# Edits to a minibinder against an ESAT-6-like protein

The target was an ESAT-6-like protein from unclassified Candidatus Epulonipiscium.

Target sequence: MADLIQVTPEELRERANDVRKCRDRSDESMTNIASLIRGLNEIWTGEAQVAFENKLNSLQNKFVMFSEGMARYANAMDTAANELENTDRRLSNTINNFMV

Starting binder sequence: DEDEVEELLEEAKEAVKNPDFSPKEKIKAIVKLLDALYNGLSKSIEKIKKKVKNSSTKKDGKELIKYMKEVQKALKELMKELKKYL

Backbone model:
């Protein structure tokens, strides 16, 4: 728990949105890369075309998992922010109830 | 890293659509782009490893690193295929 007290819910939500922006840029880049490589497939025929398509499909599949991983990581940051906010509210309510 | 990838992506787009570029020159531009992406992923993996070490997002961060490494493996395999034609 060495770094437990320096982050706020707002900071976590900002980091989550930064990850989402990175995801959007990464998704766009992968789409562009796939188009570039498939443009080369117009030049290639036969076994070369099949080999490139297989490798590109593998890359695209792995990238989908990476893109979904970024979304889950961002959502986990939002969840952590909500938990911090709820903990603060519960502590405040507990103190008020105890004093009353 | 994002800026470097974006620059190389625009460079590769110009190379692929330019009829004056030989097939080998087009392949070189794409390989350069894929290599930059591989290296950018390596840097991002190290940043995430540091952040997830002591955080509540550790599980999701480790999962993300797993998928990033799988993308790197696929990038390497694609670059290897492209290099056969240089």
């Amino acid at each position: 728990m060495a770094d437990l007290i320096q982050v706020t819910p707002e900071e976590l939500r900002e980091r989550a949105n930064d990850v989402r922006k990175c995801r959007d840029r990464s998704d766009e880049s992968m789409t562009n890369i796939a188009s570039l490589i498939r443009g080369l497939n117009e030049i290639w025929t036969g076994e070369a075309q099949v080999a490139f398509e297989n490798k590109l499909n593998s890359l695209q599949n792995k990238f989908v998992m990476f893109s979904e991983g970024m979304a889950r990581y961002a959502n986990a940051m939002d969840t952590a922010a909500n938990e911090l906010e709820n903990t603060d509210r519960r502590l405040s309510n507990t103190i008020n109830n105890f004093m009353v | 890293d994002e800026d470097e990838v974006e620059e190389l992506l625009e460079e590769a787009k110009e190379a692929v659509k330019n009829p004056d570029f030989s097939p080998k020159e087009k392949i070189k531009a794409i390989v350069k782009l894929l290599d930059a992406l591989y290296n950018g992923l390596s840097k991002s993996i190290e940043k995430i490893k540091k952040k997830v070490k002591n955080s509540s997002t550790k599980k999701d961060g480790k999962e993300l690193i797993k998928y990033m490494k799988e993308v790197q493996k696929a990038l390497k395999e694609l670059m290897k295929e492209l290099k056969k034609y240089l």

All structures and outcomes were computed predictions, with nothing measured in a laboratory.

## 1. M68L, L78W

With M68L and L78W, the variant ranked far worse than its parent, the starting design. In binder helix 3, Leu68 kept methionine's contact with target Phe66. Leu78 had touched target Ile37 and Lys55, whereas Trp78 also reached Phe52, Leu56 and Leu59 and hydrogen-bonded to the Lys55 backbone. However, binder Leu41 and Val71 lost target Phe66, suggesting that the bulky indole disturbed packing farther along.

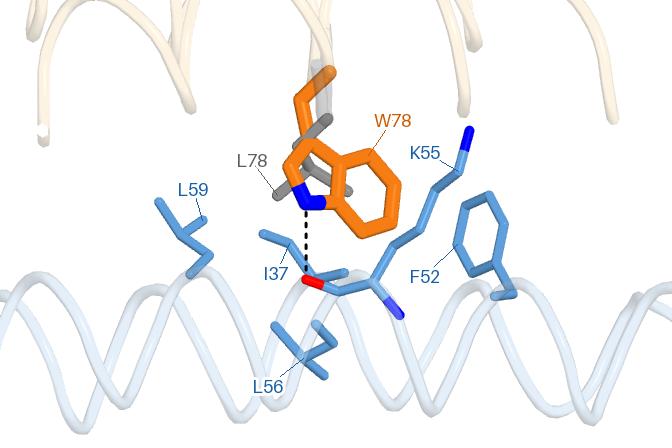
L78W (old side chain gray, new orange) with target Ile37, Phe52, Lys55, Leu56 and Leu59 (blue). Each close-up shows one of several predicted models, with close polar atoms joined by dashes; only those that persist from model to model count as bonds in the text.

## 2. K13Y, I30Y, A74G, Y85W

Predicted affinity was lower after K13Y, I30Y, A74G and Y85W. Both new tyrosines kept the earlier contacts, and Tyr30 in helix 2 added a hydrogen bond to the backbone of target Leu36. In helix 3, Gly74 only grazed target Leu59, and Trp85 lost target Phe52. Thinner packing and glycine's poor helix propensity may have outweighed the added bond.

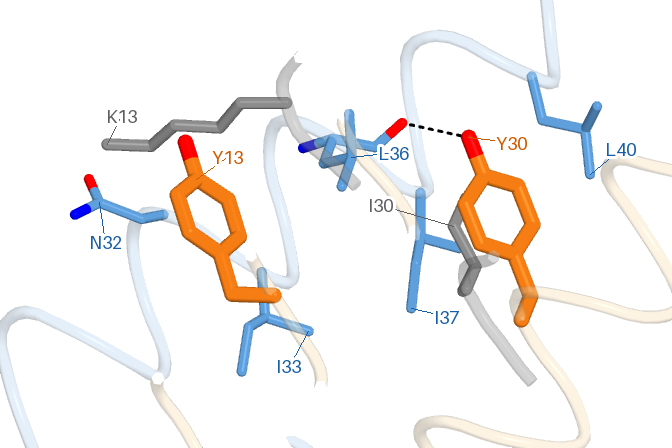
I30Y and K13Y with target Asn32, Leu36, Ile37 and Leu40.

## 3. I27F, D60F, G61Y, E63M

The combination of I27F, D60F, G61Y and E63M ranked far worse. Binder Phe27 added target Leu40, and Tyr61 hydrogen-bonded to target Tyr73. Early in helix 3, however, Met63 gave up the salt bridge to target Arg72 and Phe60 lost target Ala76. The binder's loop residue Thr57 also left target Ala76 and Met77, possibly displaced by the new rings nearby.

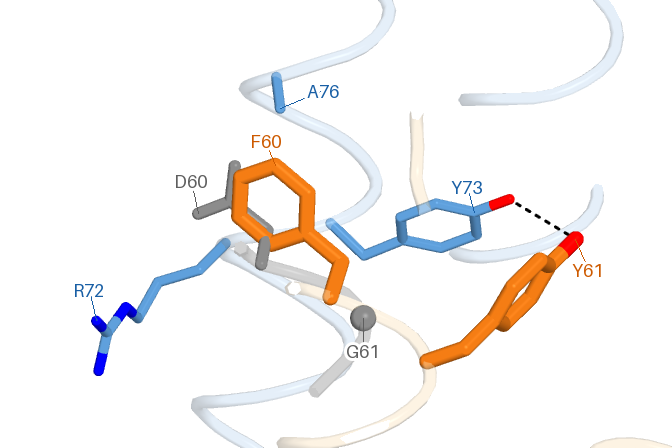
D60F and G61Y with target Arg72, Tyr73 and Ala76.

## 4. L9K, K13Q, E70L, E77P

Together, L9K, K13Q, E70L and E77P lowered predicted affinity. The helix 1 edits traded packing against target Asn32 and Leu36 for hydrogen bonds to Ser26 and Ser29. Binder Leu70 settled against target Lys62 and Met65. Pro77 removed the salt bridge to target Lys55 and, lacking a backbone amide hydrogen, probably strained helix 3.

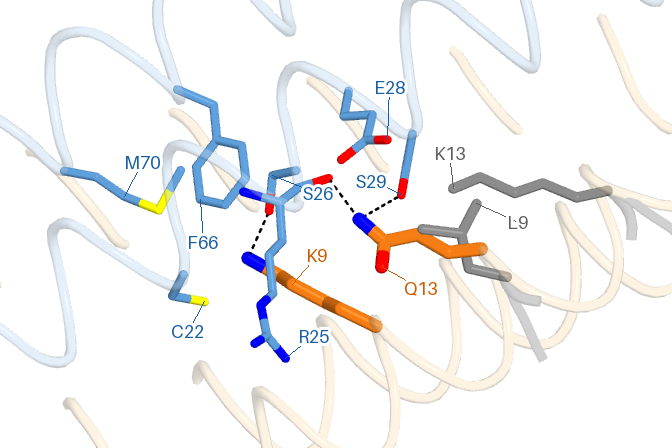
L9K and K13Q near target Arg25, Ser26 and Ser29, with the old binder superposed on the new pose.

## 5. K13D, L64V, Y67F, E77G

The variant carrying K13D, L64V, Y67F and E77G ranked worse. In helix 3, Val64 retained leucine's partners and Phe67 added target Gly69, but Gly77 could not form the salt bridge to target Lys55. In helix 1, Asp13 lost target Asn32. The missing charge pair and a more flexible helix were plausible causes, although no edit was isolated.

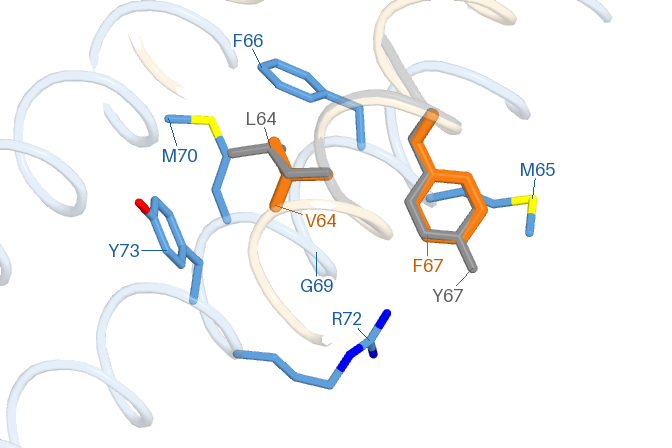
L64V and Y67F with target Met65, Phe66, Gly69, Met70 and Tyr73.

## 6. K26M, I30Y, T57F, G61V

K26M, I30Y, T57F and G61V gave a far worse ranking. In the parent, Lys26 and Ile30 had met target Leu40, while Thr57 and Gly61 lay by target Tyr73. The variant could not be placed reliably on the target, so crowding by larger side chains remained only a conjecture.

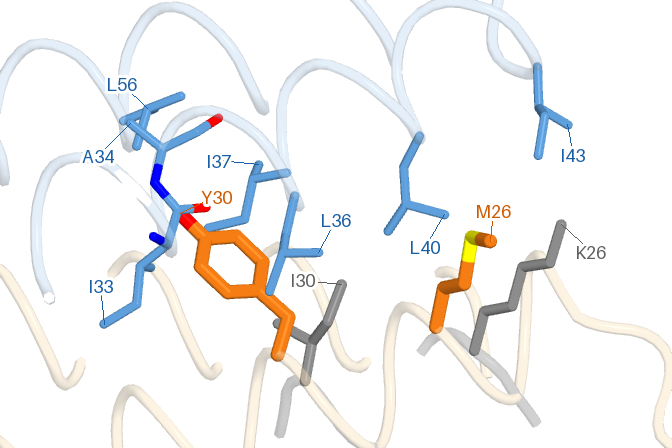
I30Y and K26M near target Leu36, Ile37, Leu40 and Ile43, with the variant superposed on the parent's pose.

## 7. E70D

The single edit E70D left the ranking essentially unchanged and was not kept. Glu70 in helix 3 had only brushed target Lys62, and Asp70 made fuller contact with it. Shortening the side chain while preserving its negative charge appeared to matter little.

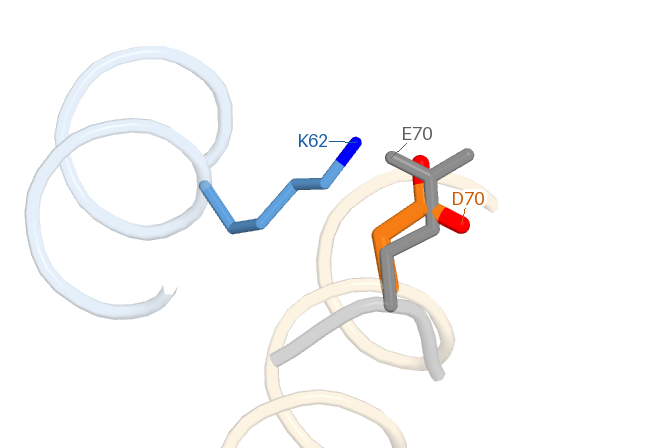
E70D with target Lys62.

## 8. E2M, D60E, Y67N, Y85Q

With E2M, D60E, Y67N and Y85Q, the variant ranked better and became the parent. At binder position 2, a salt bridge to target Arg25 gave way to packing against Arg25 and Ser26. In helix 3, the longer Glu60 reached target Arg72 while keeping Tyr73 and Ala76, and the amide of Asn67 hydrogen-bonded to the backbone of target Met65. Binder Gln85 retained only target Trp44. An acid near arginine and the new hydrogen bond may have helped, but the gain belonged to the edits as a group.

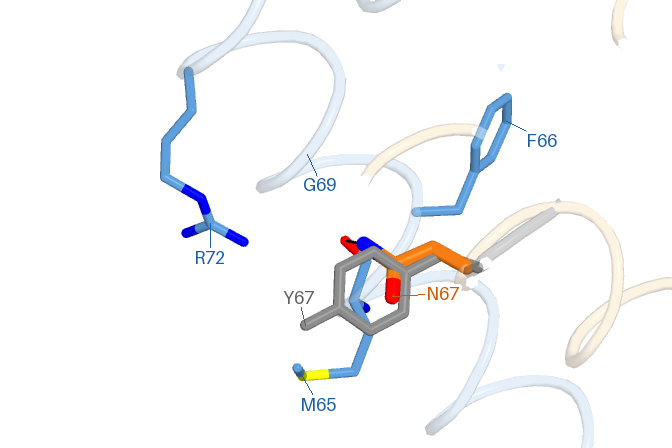
Y67N with target Met65, Phe66, Gly69 and Arg72.

## 9. T57V

T57V ranked level with the new parent and was not carried forward. Valine, similar to threonine in shape, held the same loop contacts with target Tyr73, Ala76 and Met77. This suggested that the site depended on a compact branched side chain more than on a hydroxyl.

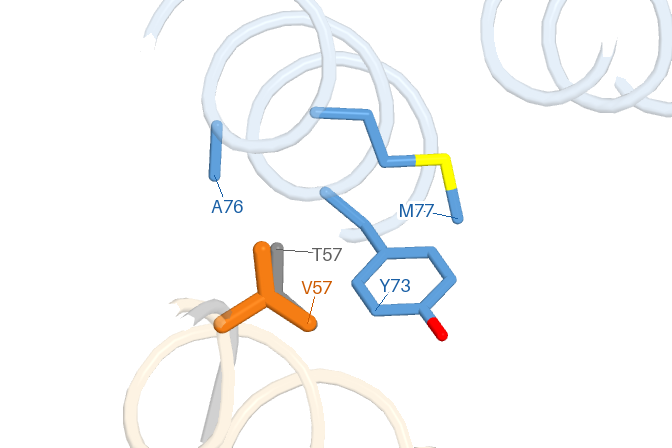
T57V with target Tyr73, Ala76 and Met77.

## 10. E60L

On its own, E60L lowered predicted affinity. Binder Glu60 had spanned target Arg72, Tyr73 and Ala76, but leucine touched only Arg72, and binder Thr57 lost target Met77. Glutamate probably suited this site because its unbranched stem could lie along the target helix while its charge complemented the arginine.

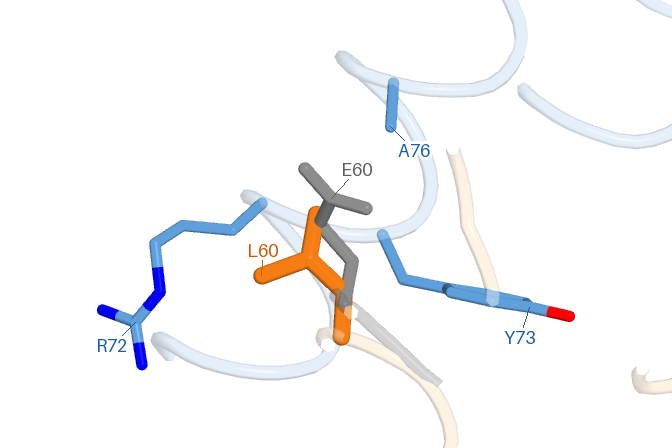
E60L with target Arg72, Tyr73 and Ala76.

## 11. A12L, L33D

The pair A12L and L33D ranked worse, and the binder adopted a different pose. Leu33 in helix 2 had rested against target Ile33, whereas Asp33 formed a salt bridge with target Lys62. Binder position 12 moved from near target Leu36 to Leu4 and Ala76. The cost of burying a charge against a hydrophobic surface may have driven the rearrangement.

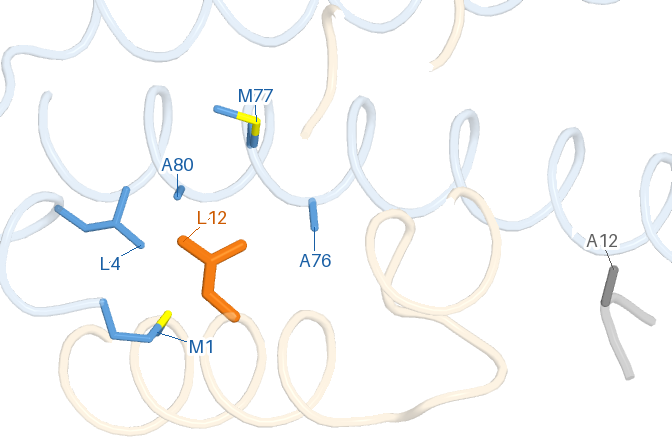
A12L near target Leu4, Ala76 and Met77, with the old binder superposed on the new pose.

## 12. E7K, V52I

Predicted affinity was higher after E7K and V52I, and both were carried forward. Val52 in helix 2 had scarcely reached target Tyr73, while the larger isoleucine lay against it. Binder Ile27 also regained target Trp44. Position 7 had no persistent partner before or after, making the added packing the more visible explanation, though an effect of the charge reversal could not be excluded.

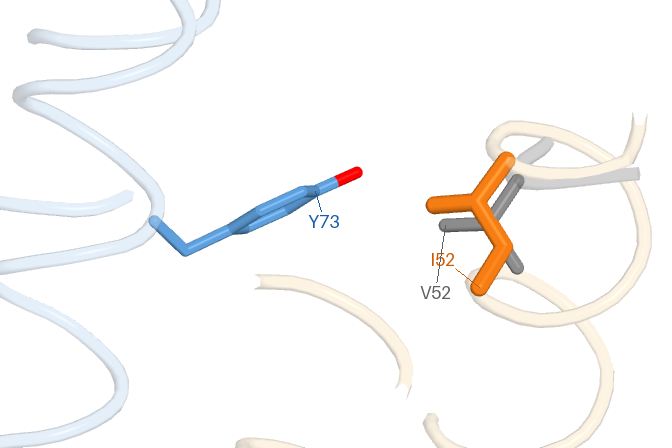
V52I with target Tyr73.

## 13. V71M, L75E, E77D, Q85L

The helix 3 edits V71M, L75E, E77D and Q85L together ranked worse. Binder Met71 exchanged target Lys62 for Leu59, and Leu85 stayed on target Trp44. Glu75 put a charge against the target's nonpolar Leu59, while the shorter Asp77 lost the salt bridge to target Lys55. Either acidic edit could have contributed to the decline.

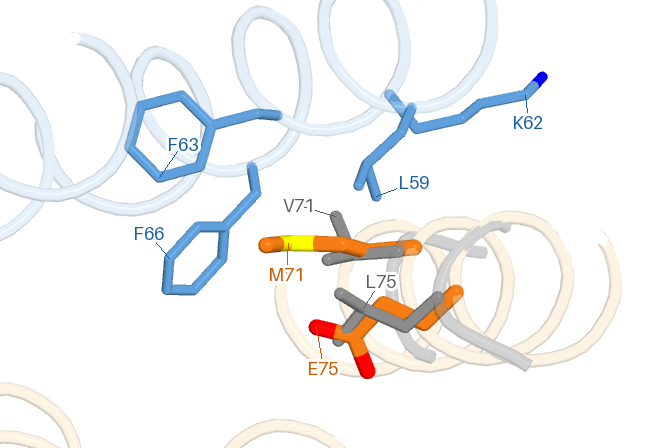
V71M and L75E with target Leu59, Lys62, Phe63 and Phe66.

## 14. I30L, L64M

I30L and L64M made no appreciable difference, so the parent was retained. Binder Leu30 kept target Leu36, Ile37 and Leu40. Met64 kept target Phe66, Met70 and Tyr73 but not Gly69, and binder Ile52 slipped off target Tyr73. Both edited sites seemed to tolerate hydrophobic replacements of similar size.

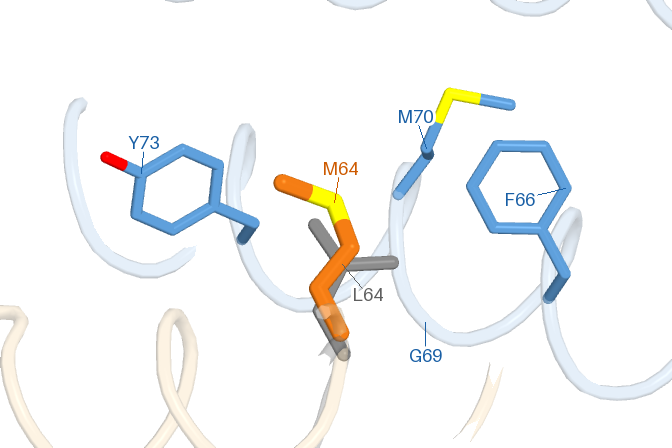
L64M with target Phe66, Gly69, Met70 and Tyr73.

## 15. I48W, L82K

Predicted affinity was far lower with I48W and L82K. Trp48 in helix 2 engaged target Tyr73 more fully than isoleucine had, but binder Ile52 lost that ring. Late in helix 3, Lys82 kept target Phe52 and lost Trp44. Competition for the tyrosine and a charge in an aromatic patch were both plausible penalties.

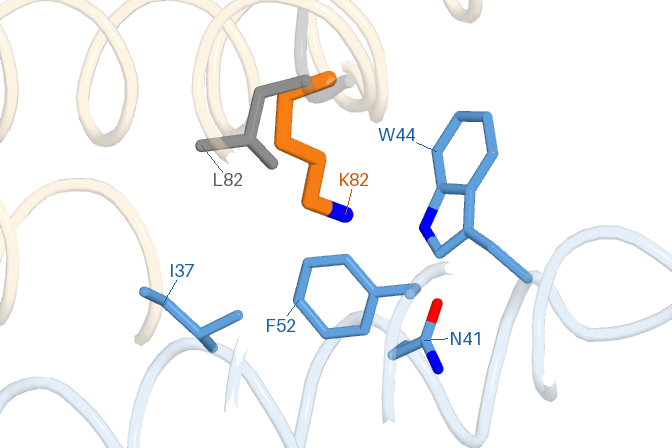
L82K with target Ile37, Asn41, Trp44 and Phe52.

## 16. M2D, L64V, V71F, A74L

The variant with M2D, L64V, V71F and A74L ranked far worse. Binder Asp2 formed a salt bridge to target Arg25 as neighboring Asp3 lost its own. In helix 3, Val64 kept its partners and Leu74 added target Lys62, but Phe71 left target Lys62 and Phe66 for Met30 and Leu59. Binder Leu41 also lost target Phe66, suggesting that extra bulk disrupted the center of the interface.

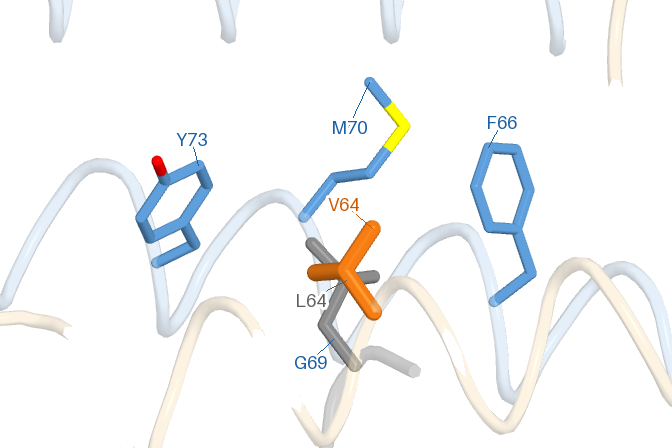
L64V with target Phe66, Gly69, Met70 and Tyr73.

## 17. L33A

L33A alone ranked better and gave the next parent. Alanine relinquished the contact with target Ile33, which binder Leu34 took over. Earlier in helix 2, Pro23 gained target Trp44 and Lys26 moved from target Leu40 to Ile43, although Ile30 lost target Ile37. A small, uncharged, helix-favoring residue apparently let the helix settle more favorably, unlike the aspartate tried earlier.

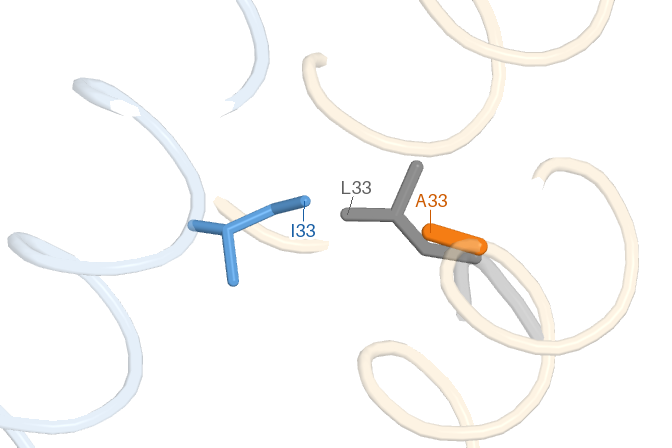
L33A with target Ile33.

## 18. M2R, I27M, I30T, E63Q

Combining M2R, I27M, I30T and E63Q made predicted affinity far lower. Binder Arg2 hydrogen-bonded to target Ser26 but brought a like charge near Arg25. In helix 2, Met27 only skimmed target Leu40 and Trp44, and Thr30 lost target Leu36. Binder Gln63 forfeited the salt bridge to target Arg72. Electrostatic and hydrophobic losses probably accumulated.

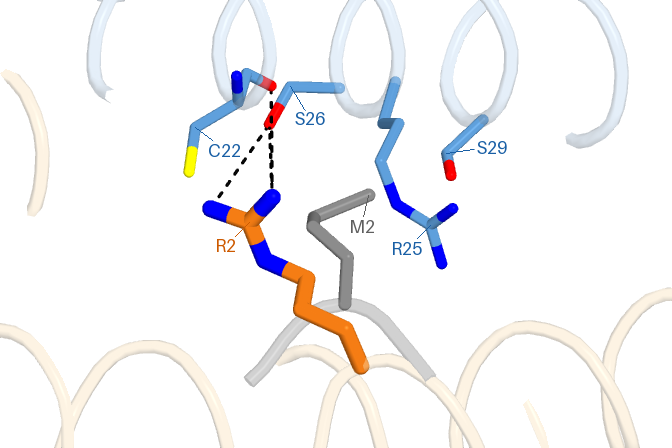
M2R with target Cys22, Arg25, Ser26 and Ser29.

## 19. I30V, D35S, L37V, N67Y

After I30V, D35S, L37V and N67Y, the ranking was about the same, and the parent stood. In helix 2, Val30 kept target Leu40 but lost Leu36, while positions 35 and 37 still made little or no contact. Binder Tyr67 touched target Met65 and Phe66 without asparagine's hydrogen bond, suggesting that this bond was dispensable or its loss was offset.

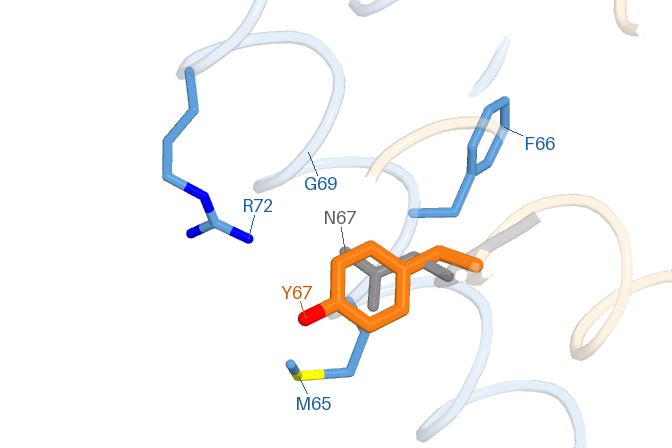
N67Y with target Met65, Phe66, Gly69 and Arg72.

## Final design

The best design was variant 17, which carried E2M, E7K, L33A, V52I, D60E, Y67N and Y85Q. It ranked far better than the start, and its interface was predicted with confidence.

Final sequence: DMDEVEKLLEEAKEAVKNPDFSPKEKIKAIVKALDALYNGLSKSIEKIKKKIKNSSTKKEGKELIKNMKEVQKALKELMKELKKQL

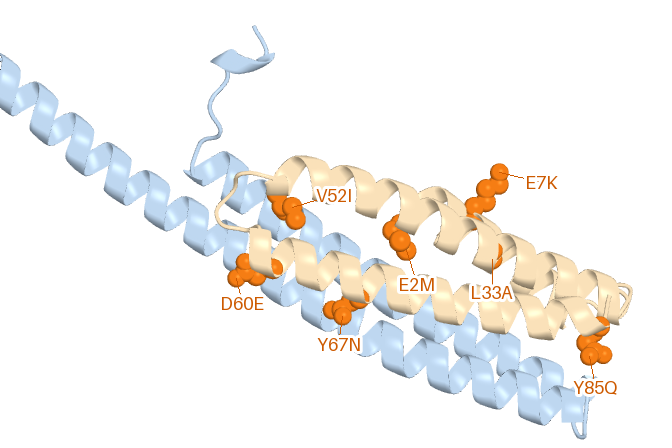
The final complex, with the target pale blue, the binder pale orange and side chains that differ from the start as orange spheres.

## What the predictions favored

The predictions favored a binder face of modestly sized aliphatic side chains. Binder Ile27 and Ile30 covered target Leu36, Leu40 and Trp44, while Leu41, Leu64, Met68 and Val71 surrounded target Phe66. Binder Ala74, Leu75, Leu78 and Leu82 continued this surface over target Leu59, Ile37 and Phe52. Target Tyr73 was well served by isoleucine at binder position 52 and threonine or valine at 57. At binder position 33, alanine was preferred to leucine.

Acidic residues complemented the target's basic ones: binder Asp3 and Glu6 met target Arg25, Glu60 and Glu63 met target Arg72, Glu70 met target Lys62, and Glu77 met target Lys55. Single edits showed that glutamate was preferred to leucine at 60 and that either acid served at 70.

The evidence on what to avoid came mostly from combined edits and was less certain. The predictions disfavored variants with large rings at binder positions 30, 48, 61, 71 or 78, charges at 33, 75 or 82, glycine or proline introduced into helix 3, or broken salt bridges at 63 or 77. Every variant that separated binder Leu41 from target Phe66 ranked worse, even when it gained contacts elsewhere.